The target is a polymerase nucleotidyl transferase domain-containing protein from Hyphomicrobiales.

Target sequence: MVVTLAERKSRAIARLKAGFESATRSLAAYAATRGGRFVIFGSFARGDIHFDSDCDVMVDFPTNLARDARDAAETILREHGLKPDVHLAAEVSESLMLRVRRDGVVLP

Starting minibinder: NKLEEEKVLSQLKSPELRENYLEAVKTFKKAKKIIKENGGIENISRSDLDNVIFYLEFALEIFEDLGVKEEAKETRKLLREAKKKQAQ

Here is the predicted structure of the unmutated complex.
Amino acid sequence: MVVTLAERKSRAIARLKAGFESATRSLAAYAATRGGRFVIFGSFARGDIHFDSDCDVMVDFPTNLARDARDAAETILREHGLKPDVHLAAEVSESLMLRVRRDGVVLP
Amino acid sequence: NKLEEEKVLSQLKSPELRENYLEAVKTFKKAKKIIKENGGIENISRSDLDNVIFYLEFALEIFEDLGVKEEAKETRKLLREAKKKQAQ
């Protein structure tokens, strides 16, 4: 039996939400062992997720740890079925930083 | 191609089945466009590859549900290639 497109997209959104909740726990655990923080922003932070949404993350770690943290975040997000869009805090443009300040959610 | 799409559409008896098929075709074509714009999977950016895999998985689910074997086979082949690249 074939479901409607609306139901397909709704199921995809539900899967993204579940993946996001589990991914944020893994990201928080990573940060706790490494002395930095991840900041979620964009549609996932606002709660207005679409079926094809990227998961926007800013990596705010000490310089010597930041690239490893970016790689870890990308891996964790992909493992949980999310499309990563991960930015190093040091490389964030002024306009992107305004988005982070407006909507950002710091993971514990 | 257009002729294969018309053949499949003639076999799908409800508007809902046809709507699903057309969306899967559109989504599959979106993935192929991204690959073409990158000059093939070999040099594709990781973010574009993530989008390609997402679109191919979405399209494949529909093609398999509809039982459209040729489209499912083509999509599955391309998805395997994309996932192989992702693992690199």
């Amino acid at each position: 039996m074939v479901v409607t497109l609306a139901e397909r997209k709704s199921r995809a959104i539900a899967r993204l939400k579940a993946g996001f909740e589990s991914a944020t726990r893994s990201l928080a655990a990573y940060a706790a062992t490494r002395g930095g923080r991840f900041v979620i922003f964009g549609s996932f932070a606002r709660g207005d997720i679409h079926f094809d949404s990227d998961c926007d993350v800013m990596v705010d770690f000490p310089t010597n740890l930041a690239r490893d943290a970016r790689d870890a975040a990308e891996t964790i997000l992909r493992e949980h079925g999310l499309k990563p869009d991960v930015h190093l805090a040091a490389e964030v443009s002024e306009s992107l930083m305004l988005r982070v300040r407006r909507d950002g959610v710091v993971l514990p | 191609n257009k002729l294969e799409e018309e053949k499949v559409l003639s076999q799908l008896k409800s508007p809902e089945l046809r709507e699903n098929y057309l969306e899967a075709v559109k989504t599959f074509k979106k993935a192929k466009k991204i690959i073409k714009e990158n000059g093939g999977i070999e040099n594709i950016s990781r973010s574009d590859l993530d989008n390609v895999i997402f679109y191919l998985e979405f399209a494949l689910e529909i093609f398999e549900d509809l039982g459209v074997k040729e489209e499912a086979k083509e999509t599955r082949k391309l998805l395997r290639e994309a996932k192989k690249k992702q693992a690199q």

Every structure and binding outcome here was computed, and none was measured.

## Design 1: L17V, E23W, F54Y, D65M

In binder helix 2, L17 rested on target V2 and E23 on target L5. In helix 3, F54 lay against target F51, D52 and K83, and D65 formed a salt bridge with target R8. The mutant was predicted to bind far less avidly than the starting design, which remained the baseline. No reliable pose emerged, and the loss could not be assigned to any one swap.

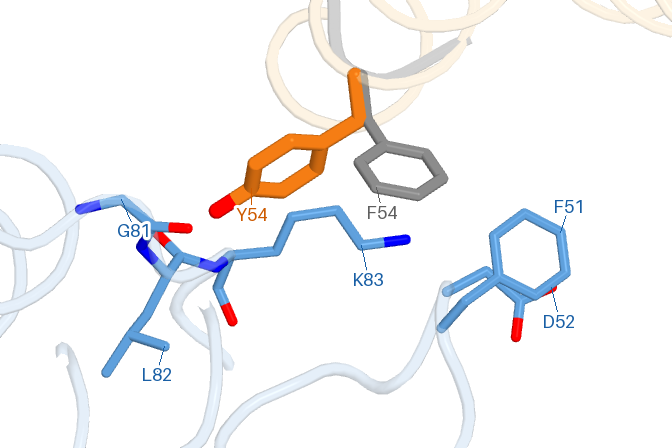
F54Y laid onto the earlier pose near target F51, D52 and K83, with the old side chain gray, the new one orange and target residues blue. In every panel, a dashed line is a polar contact in that particular model; the text goes by what most predictions agree on, which may be fewer bonds.

## Design 2: I62Q

I62, in binder helix 3, lay against target R8. Relative to the baseline, I62Q was predicted to bind much worse, and it was dropped. The binder shifted to a different pose, with Q62 against target V2. Isoleucine may have held the original arrangement by covering the arginine's hydrocarbon stem, a job less suited to polar glutamine.

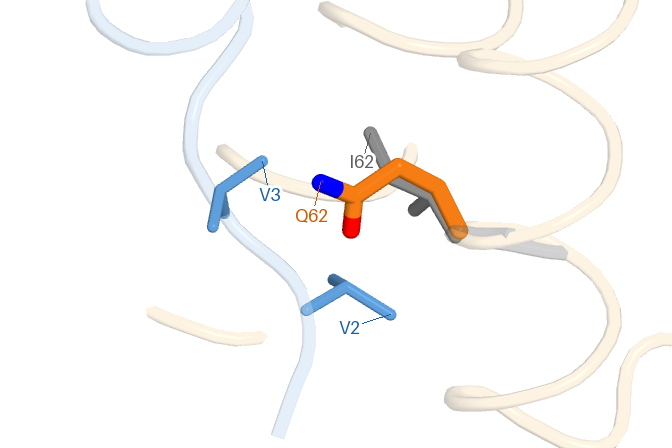
I62Q near target V2 and V3, with the old binder laid onto the new pose.

## Design 3: D50E

D50, in binder helix 3, made a salt bridge with target R78. The modelled interface after D50E was less stable, so aspartate stayed. E50 kept the bridge. Binder Y55 gained a hydrogen bond to target D52 and binder F58 reached target K9, while binder F54 lost target K83. The extra methylene may have nudged the helix, but these mixed changes did not clearly explain the decline.

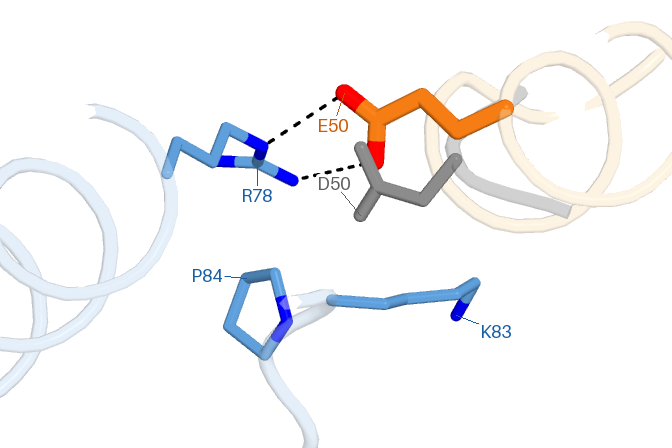
D50E with target R78, K83 and P84.

## Design 4: F54Y

Binder F54 sat among target loop residues F51, D52 and K83. The computed call for F54Y was better, and it became the baseline. Y54 kept all three contacts and added a hydrogen bond to the backbone of target F51. The hydroxyl likely supplied a polar anchor without sacrificing the ring's fit.

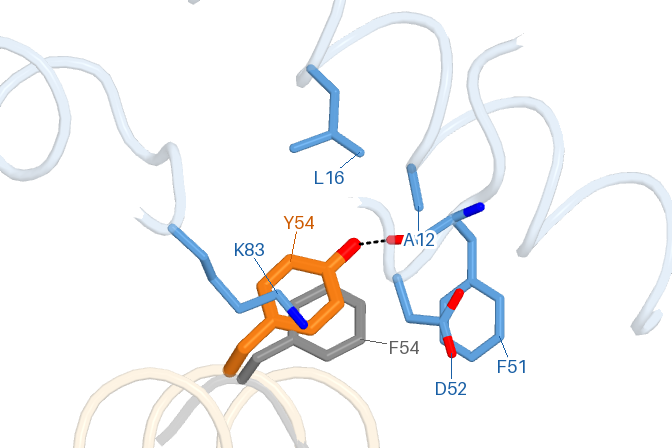
F54Y with target A12, L16, F51, D52 and K83.

## Design 5: N20D, E23R, Y54W, Y55F

Binder N20 hydrogen-bonded to target R8 and the V3 backbone, and binder E23 touched target L5 and paired with K9. Binder Y54 held the target's F51 loop, while Y55 only grazed target D52 and K83. For these swaps, the model expected binding to fall sharply, and none was kept. The complex had no dependable pose. Arginine facing target K9 could have been repulsive, though it was only one of four changes.

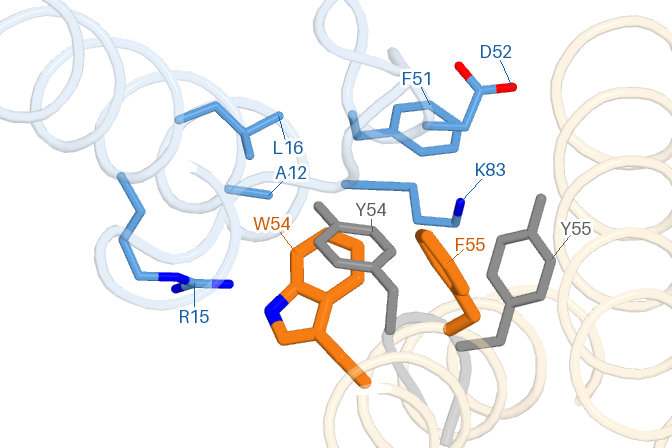
Y54W and Y55F with target F51, D52 and K83.

## Design 6: D65K

D65, toward the end of binder helix 3, formed a salt bridge with target R8. The D65K variant bound far worse in the prediction and was discarded. This swap alone left the binder without a credible pose, probably because it removed the bridge and put a positive charge beside the arginine.

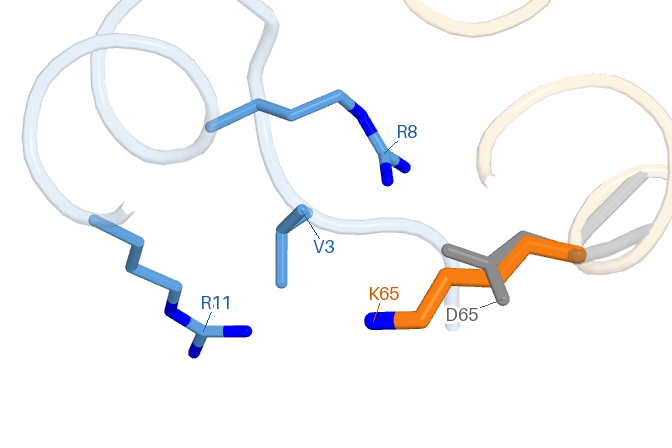
D65K laid onto the earlier pose near target V3, R8 and R11.

## Design 7: E16K, E61R, D65N, L66T

Binder E16 touched target T4, and binder L66 touched target V2. Binder E61 bridged to target R8 and R15, and D65 also paired with R8. The mutant was expected to bind much less avidly than the baseline, which stood. Its placement was unresolved. Losing both acidic partners of target R8 was a plausible cause, although the other swaps may have contributed.

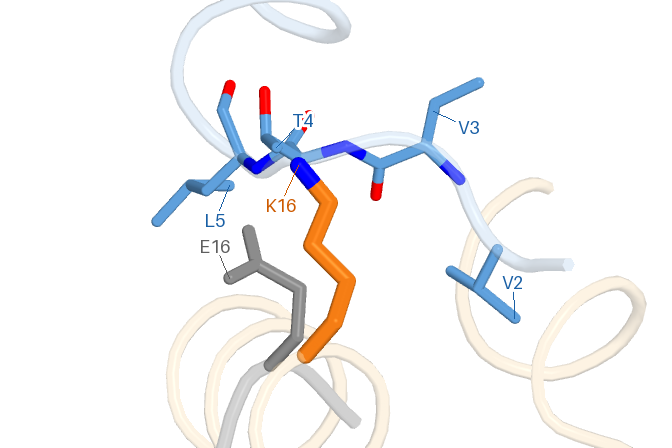
E16K laid onto the earlier pose near target V2, V3, T4 and L5.

## Design 8: Y54W, E61D

Binder Y54 nestled against target F51, D52 and K83, and binder E61 spanned target R8 and R15. Relative to the baseline, the pair was predicted to bind worse and was not kept. W54 preserved those contacts and the hydrogen bond to the target F51 backbone, and also reached target L16. D61 held target R8 but lost R15. The shorter acid or the bulkier ring could have been responsible.

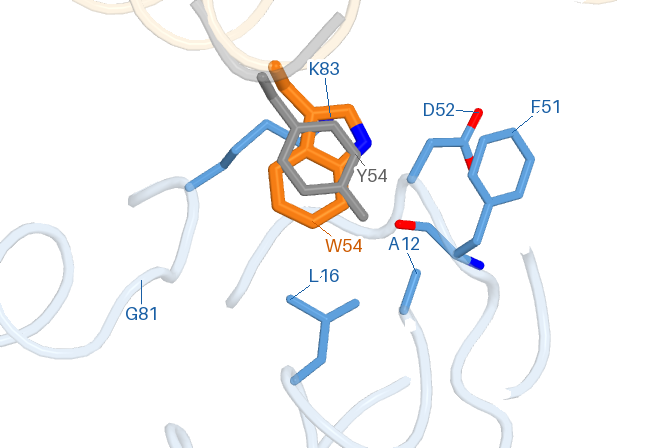
Y54W with target L16, F51, D52 and K83.

## Design 9: E16A, N20L, N51K, E81K

In binder helix 2, E16 touched target T4, and N20 hydrogen-bonded to target V3 and R8. Binder N51 hydrogen-bonded to target K83, while E81, in helix 4, had no steady contact. The interface after these swaps was predicted to be more stable, and all four entered the baseline.

L20 settled against target L5 and R8, and binder K51 formed a salt bridge with target D54 while lying along K83. Neither A16 nor K81 held a steady contact. Binder D50 picked up target K83 and binder Y55 hydrogen-bonded to target D52, though binder E61 lost target R15. The new nonpolar packing and charge pair were likely contributors, but neither was tested alone.

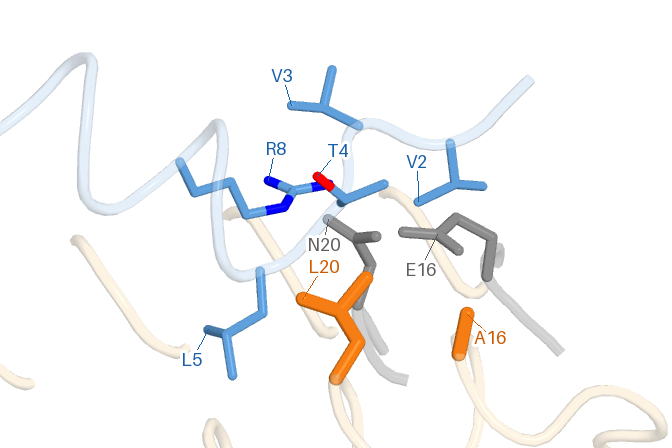
N20L and E16A with target V3, T4, L5 and R8.

## Design 10: D50E, F58L, E61D, D65L

All four sites lay on binder helix 3: D50 paired with target R78, F58 rested on target F51, and E61 and D65 paired with target R8. The computed call was far worse, and the baseline was unchanged. No trustworthy pose was found. D50E had already hurt alone, and D65L removed a partner of target R8, so several costs may have added up.

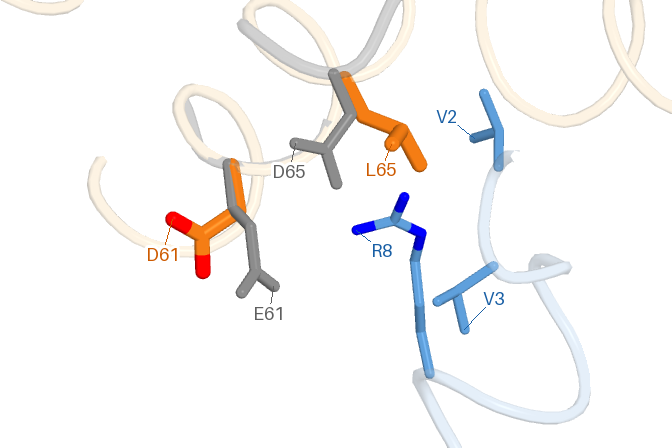
D65L and E61D laid onto the earlier pose near target V2, V3 and R8.

## Design 11: R46T, D50T, D65A, L66Y

Binder R46 lay against target R78 despite their like charges, and binder D50 bridged to that same arginine. Binder D65 paired with target R8, and L66 brushed target V2. The model expected binding to drop steeply, and the swaps were set aside. The binder could not be placed reliably. Any relief from removing R46 may have been outweighed by losing salt bridges at both ends of helix 3.

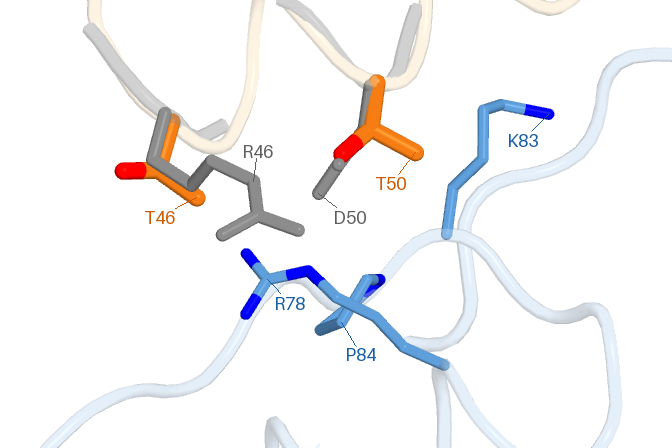
D50T and R46T laid onto the earlier pose near target R78, K83 and P84.

## Design 12: E23A, D50N

Binder E23 touched target L5 and bridged to K9, while binder D50 bridged to target R78 and touched K83. The variant bound far worse in the model and was not carried forward.

A23 retained only target L5, and N50 moved to target P84, hydrogen-bonding to its backbone. Binder R46 traded target R78 for a salt bridge with E74, and binder F58 reached target L5. Binder K51 lost target K83, and binder Y54 lost target D52. Removing two charge pairs apparently let the interface slip, though the swaps' shares were unknown.

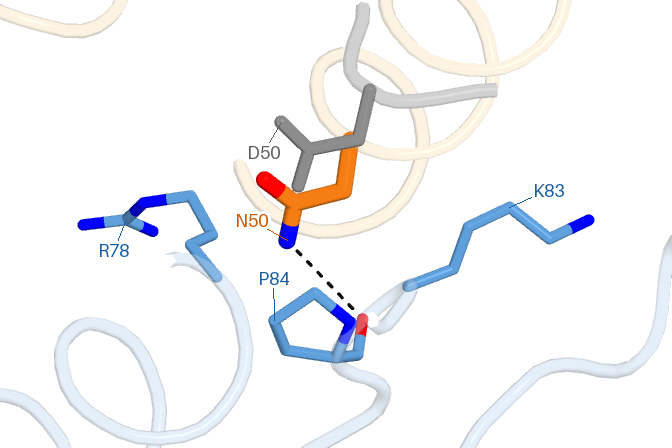
D50N with target R78, K83 and P84.

## Design 13: E23F, S47K

Binder E23 lay against target L5 and paired with K9, while S47, early in binder helix 3, only skimmed target P84. The mutant was predicted to bind more avidly than the baseline and replaced it.

F23 gave up the salt bridge but covered target L5, K9 and F51. K47 formed a new bridge with D85 on a target strand, and binder F58 regained target R8. The ring plausibly suited the nonpolar patch formed by leucine, phenylalanine and the lysine stem, but either swap could have driven the gain.

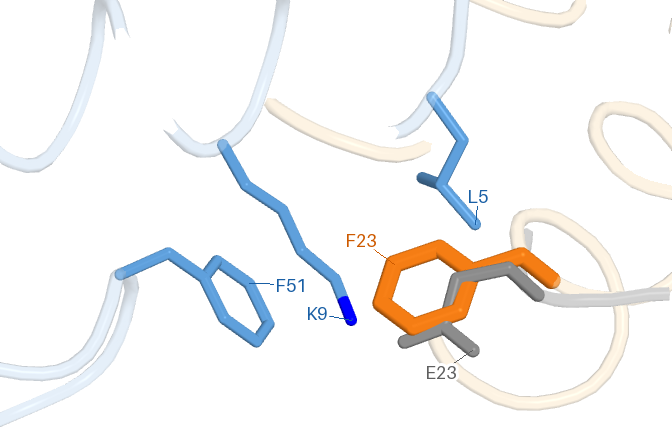
E23F with target L5, K9 and F51.

## Design 14: Y55F, D65F

Binder Y55 hydrogen-bonded to target D52, and binder D65 paired with target R8. Relative to the baseline, this design was expected to bind much worse, and both swaps were dropped. No convincing pose remained. Each phenylalanine removed a polar link, and the result matched every earlier design that had replaced D65.

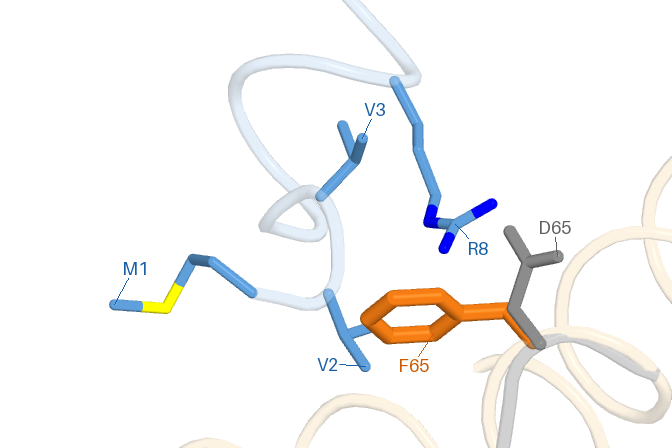
D65F laid onto the earlier pose near target M1, V2, V3 and R8.

## Design 15: K47R, E61R

Binder K47 formed a salt bridge with target D85, and binder E61 formed one with target R8. The modelled interface after these swaps was far less stable, so the baseline stayed. The pose was too uncertain to read. K47R preserved its charge, making the reversal beside target R8 the likelier cause, though it was not isolated.

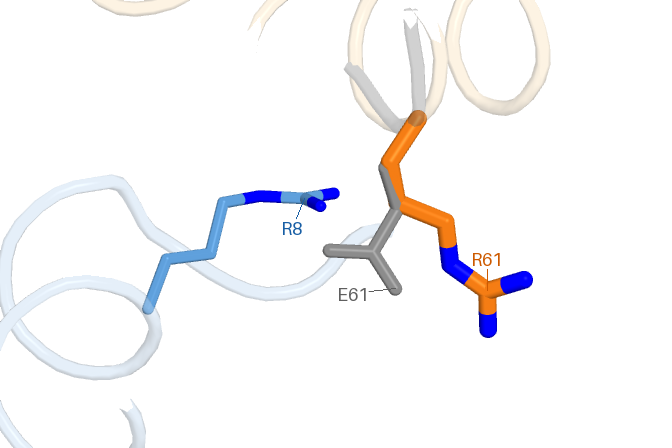
E61R laid onto the earlier pose near target R8.

## Design 16: K30L

K30, in binder helix 2, made only glancing contact with target D52. The computed call for K30L was no real difference, and the baseline kept lysine. L30 made no steady target contact, suggesting that the position lay too far out for a nonpolar side chain to help.

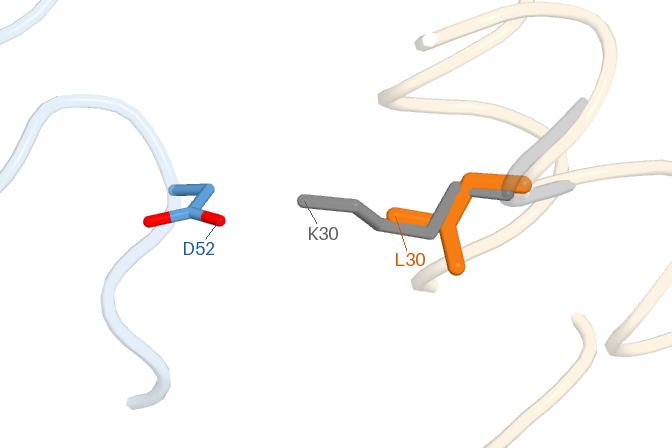
K30L with target D52.

## Design 17: K30E

This swap reversed the charge of binder K30, at the fringe of target D52. For K30E, the model expected binding to hold about level, and the baseline was retained. E30 had no lasting target contact either. With leucine and glutamate both tolerated, the lysine probably contributed little.

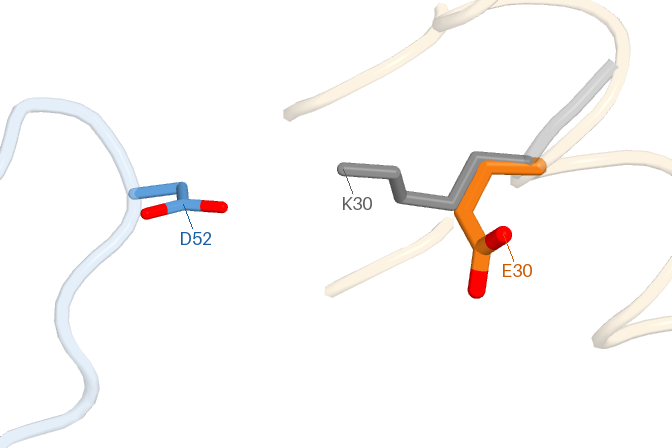
K30E with target D52.

## Design 18: E19H, L20H, F23V, Y54L

Binder E19, L20 and F23 surrounded target L5, with L20 also touching target R8 and F23 reaching target K9 and F51. Binder Y54 anchored the target's F51 loop. The variant was predicted to bind far worse and was discarded. It yielded no reliable pose. Weaker nonpolar cover around target L5 and the loss of the tyrosine's hydrogen bond may both have mattered.

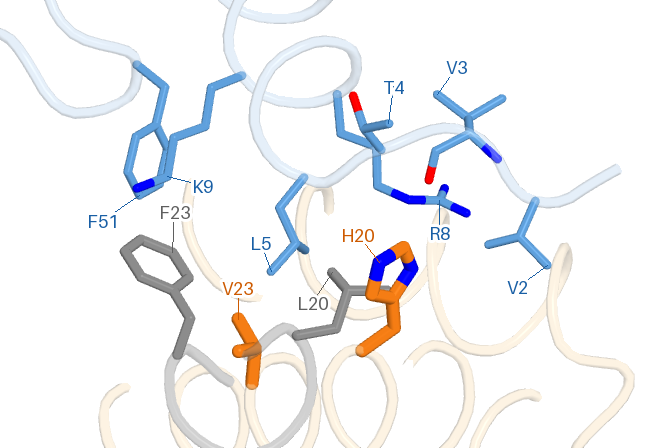
L20H and F23V with target L5, R8, K9 and F51.

## The final design

Design 13 was the best overall, predicted to bind far better than the start and with a confidently modelled interface. It carried E16A, N20L, E23F, S47K, N51K, F54Y and E81K.

Final sequence: NKLEEEKVLSQLKSPALRELYLFAVKTFKKAKKIIKENGGIENISRKDLDKVIYYLEFALEIFEDLGVKEEAKETRKLLRKAKKKQAQ

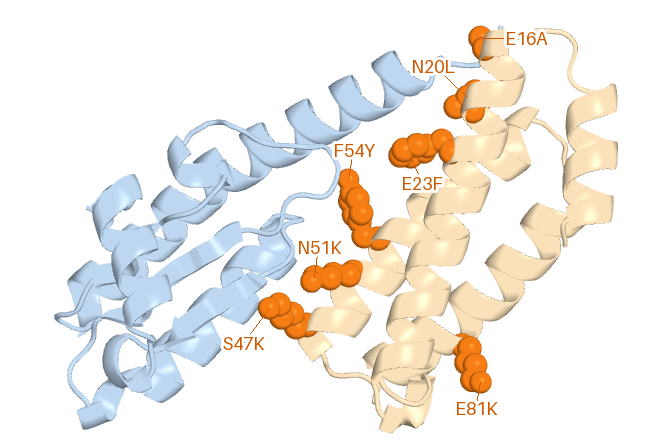
The final complex, with the target pale blue, the binder pale orange and side chains that differ from the start as orange spheres.

## What the target wanted

The predictions favored acids facing the target's arginines. Binder E61 and D65 paired with target R8, with I62 packed against it, and binder D50 paired with target R78, where aspartate outperformed glutamate.

They favored nonpolar side chains, L20 and F23, over target L5 and its neighbors, and lysines at binder 47 and 51 facing target D85 and D54. Each of these arrived with other swaps, so its individual worth remained uncertain. The clearest single gain was tyrosine at binder 54, which combined ring packing with a hydrogen bond to the target F51 backbone. Binder F58 and Y55 supported it against target F51 and D52, while binder position 30 seemed indifferent.

The changes to avoid, by these predictions, were positive charge facing target R8, polar glutamine at binder 62, and any replacement of binder D50, E61 or D65. Every design that altered one of those three acids fared worse.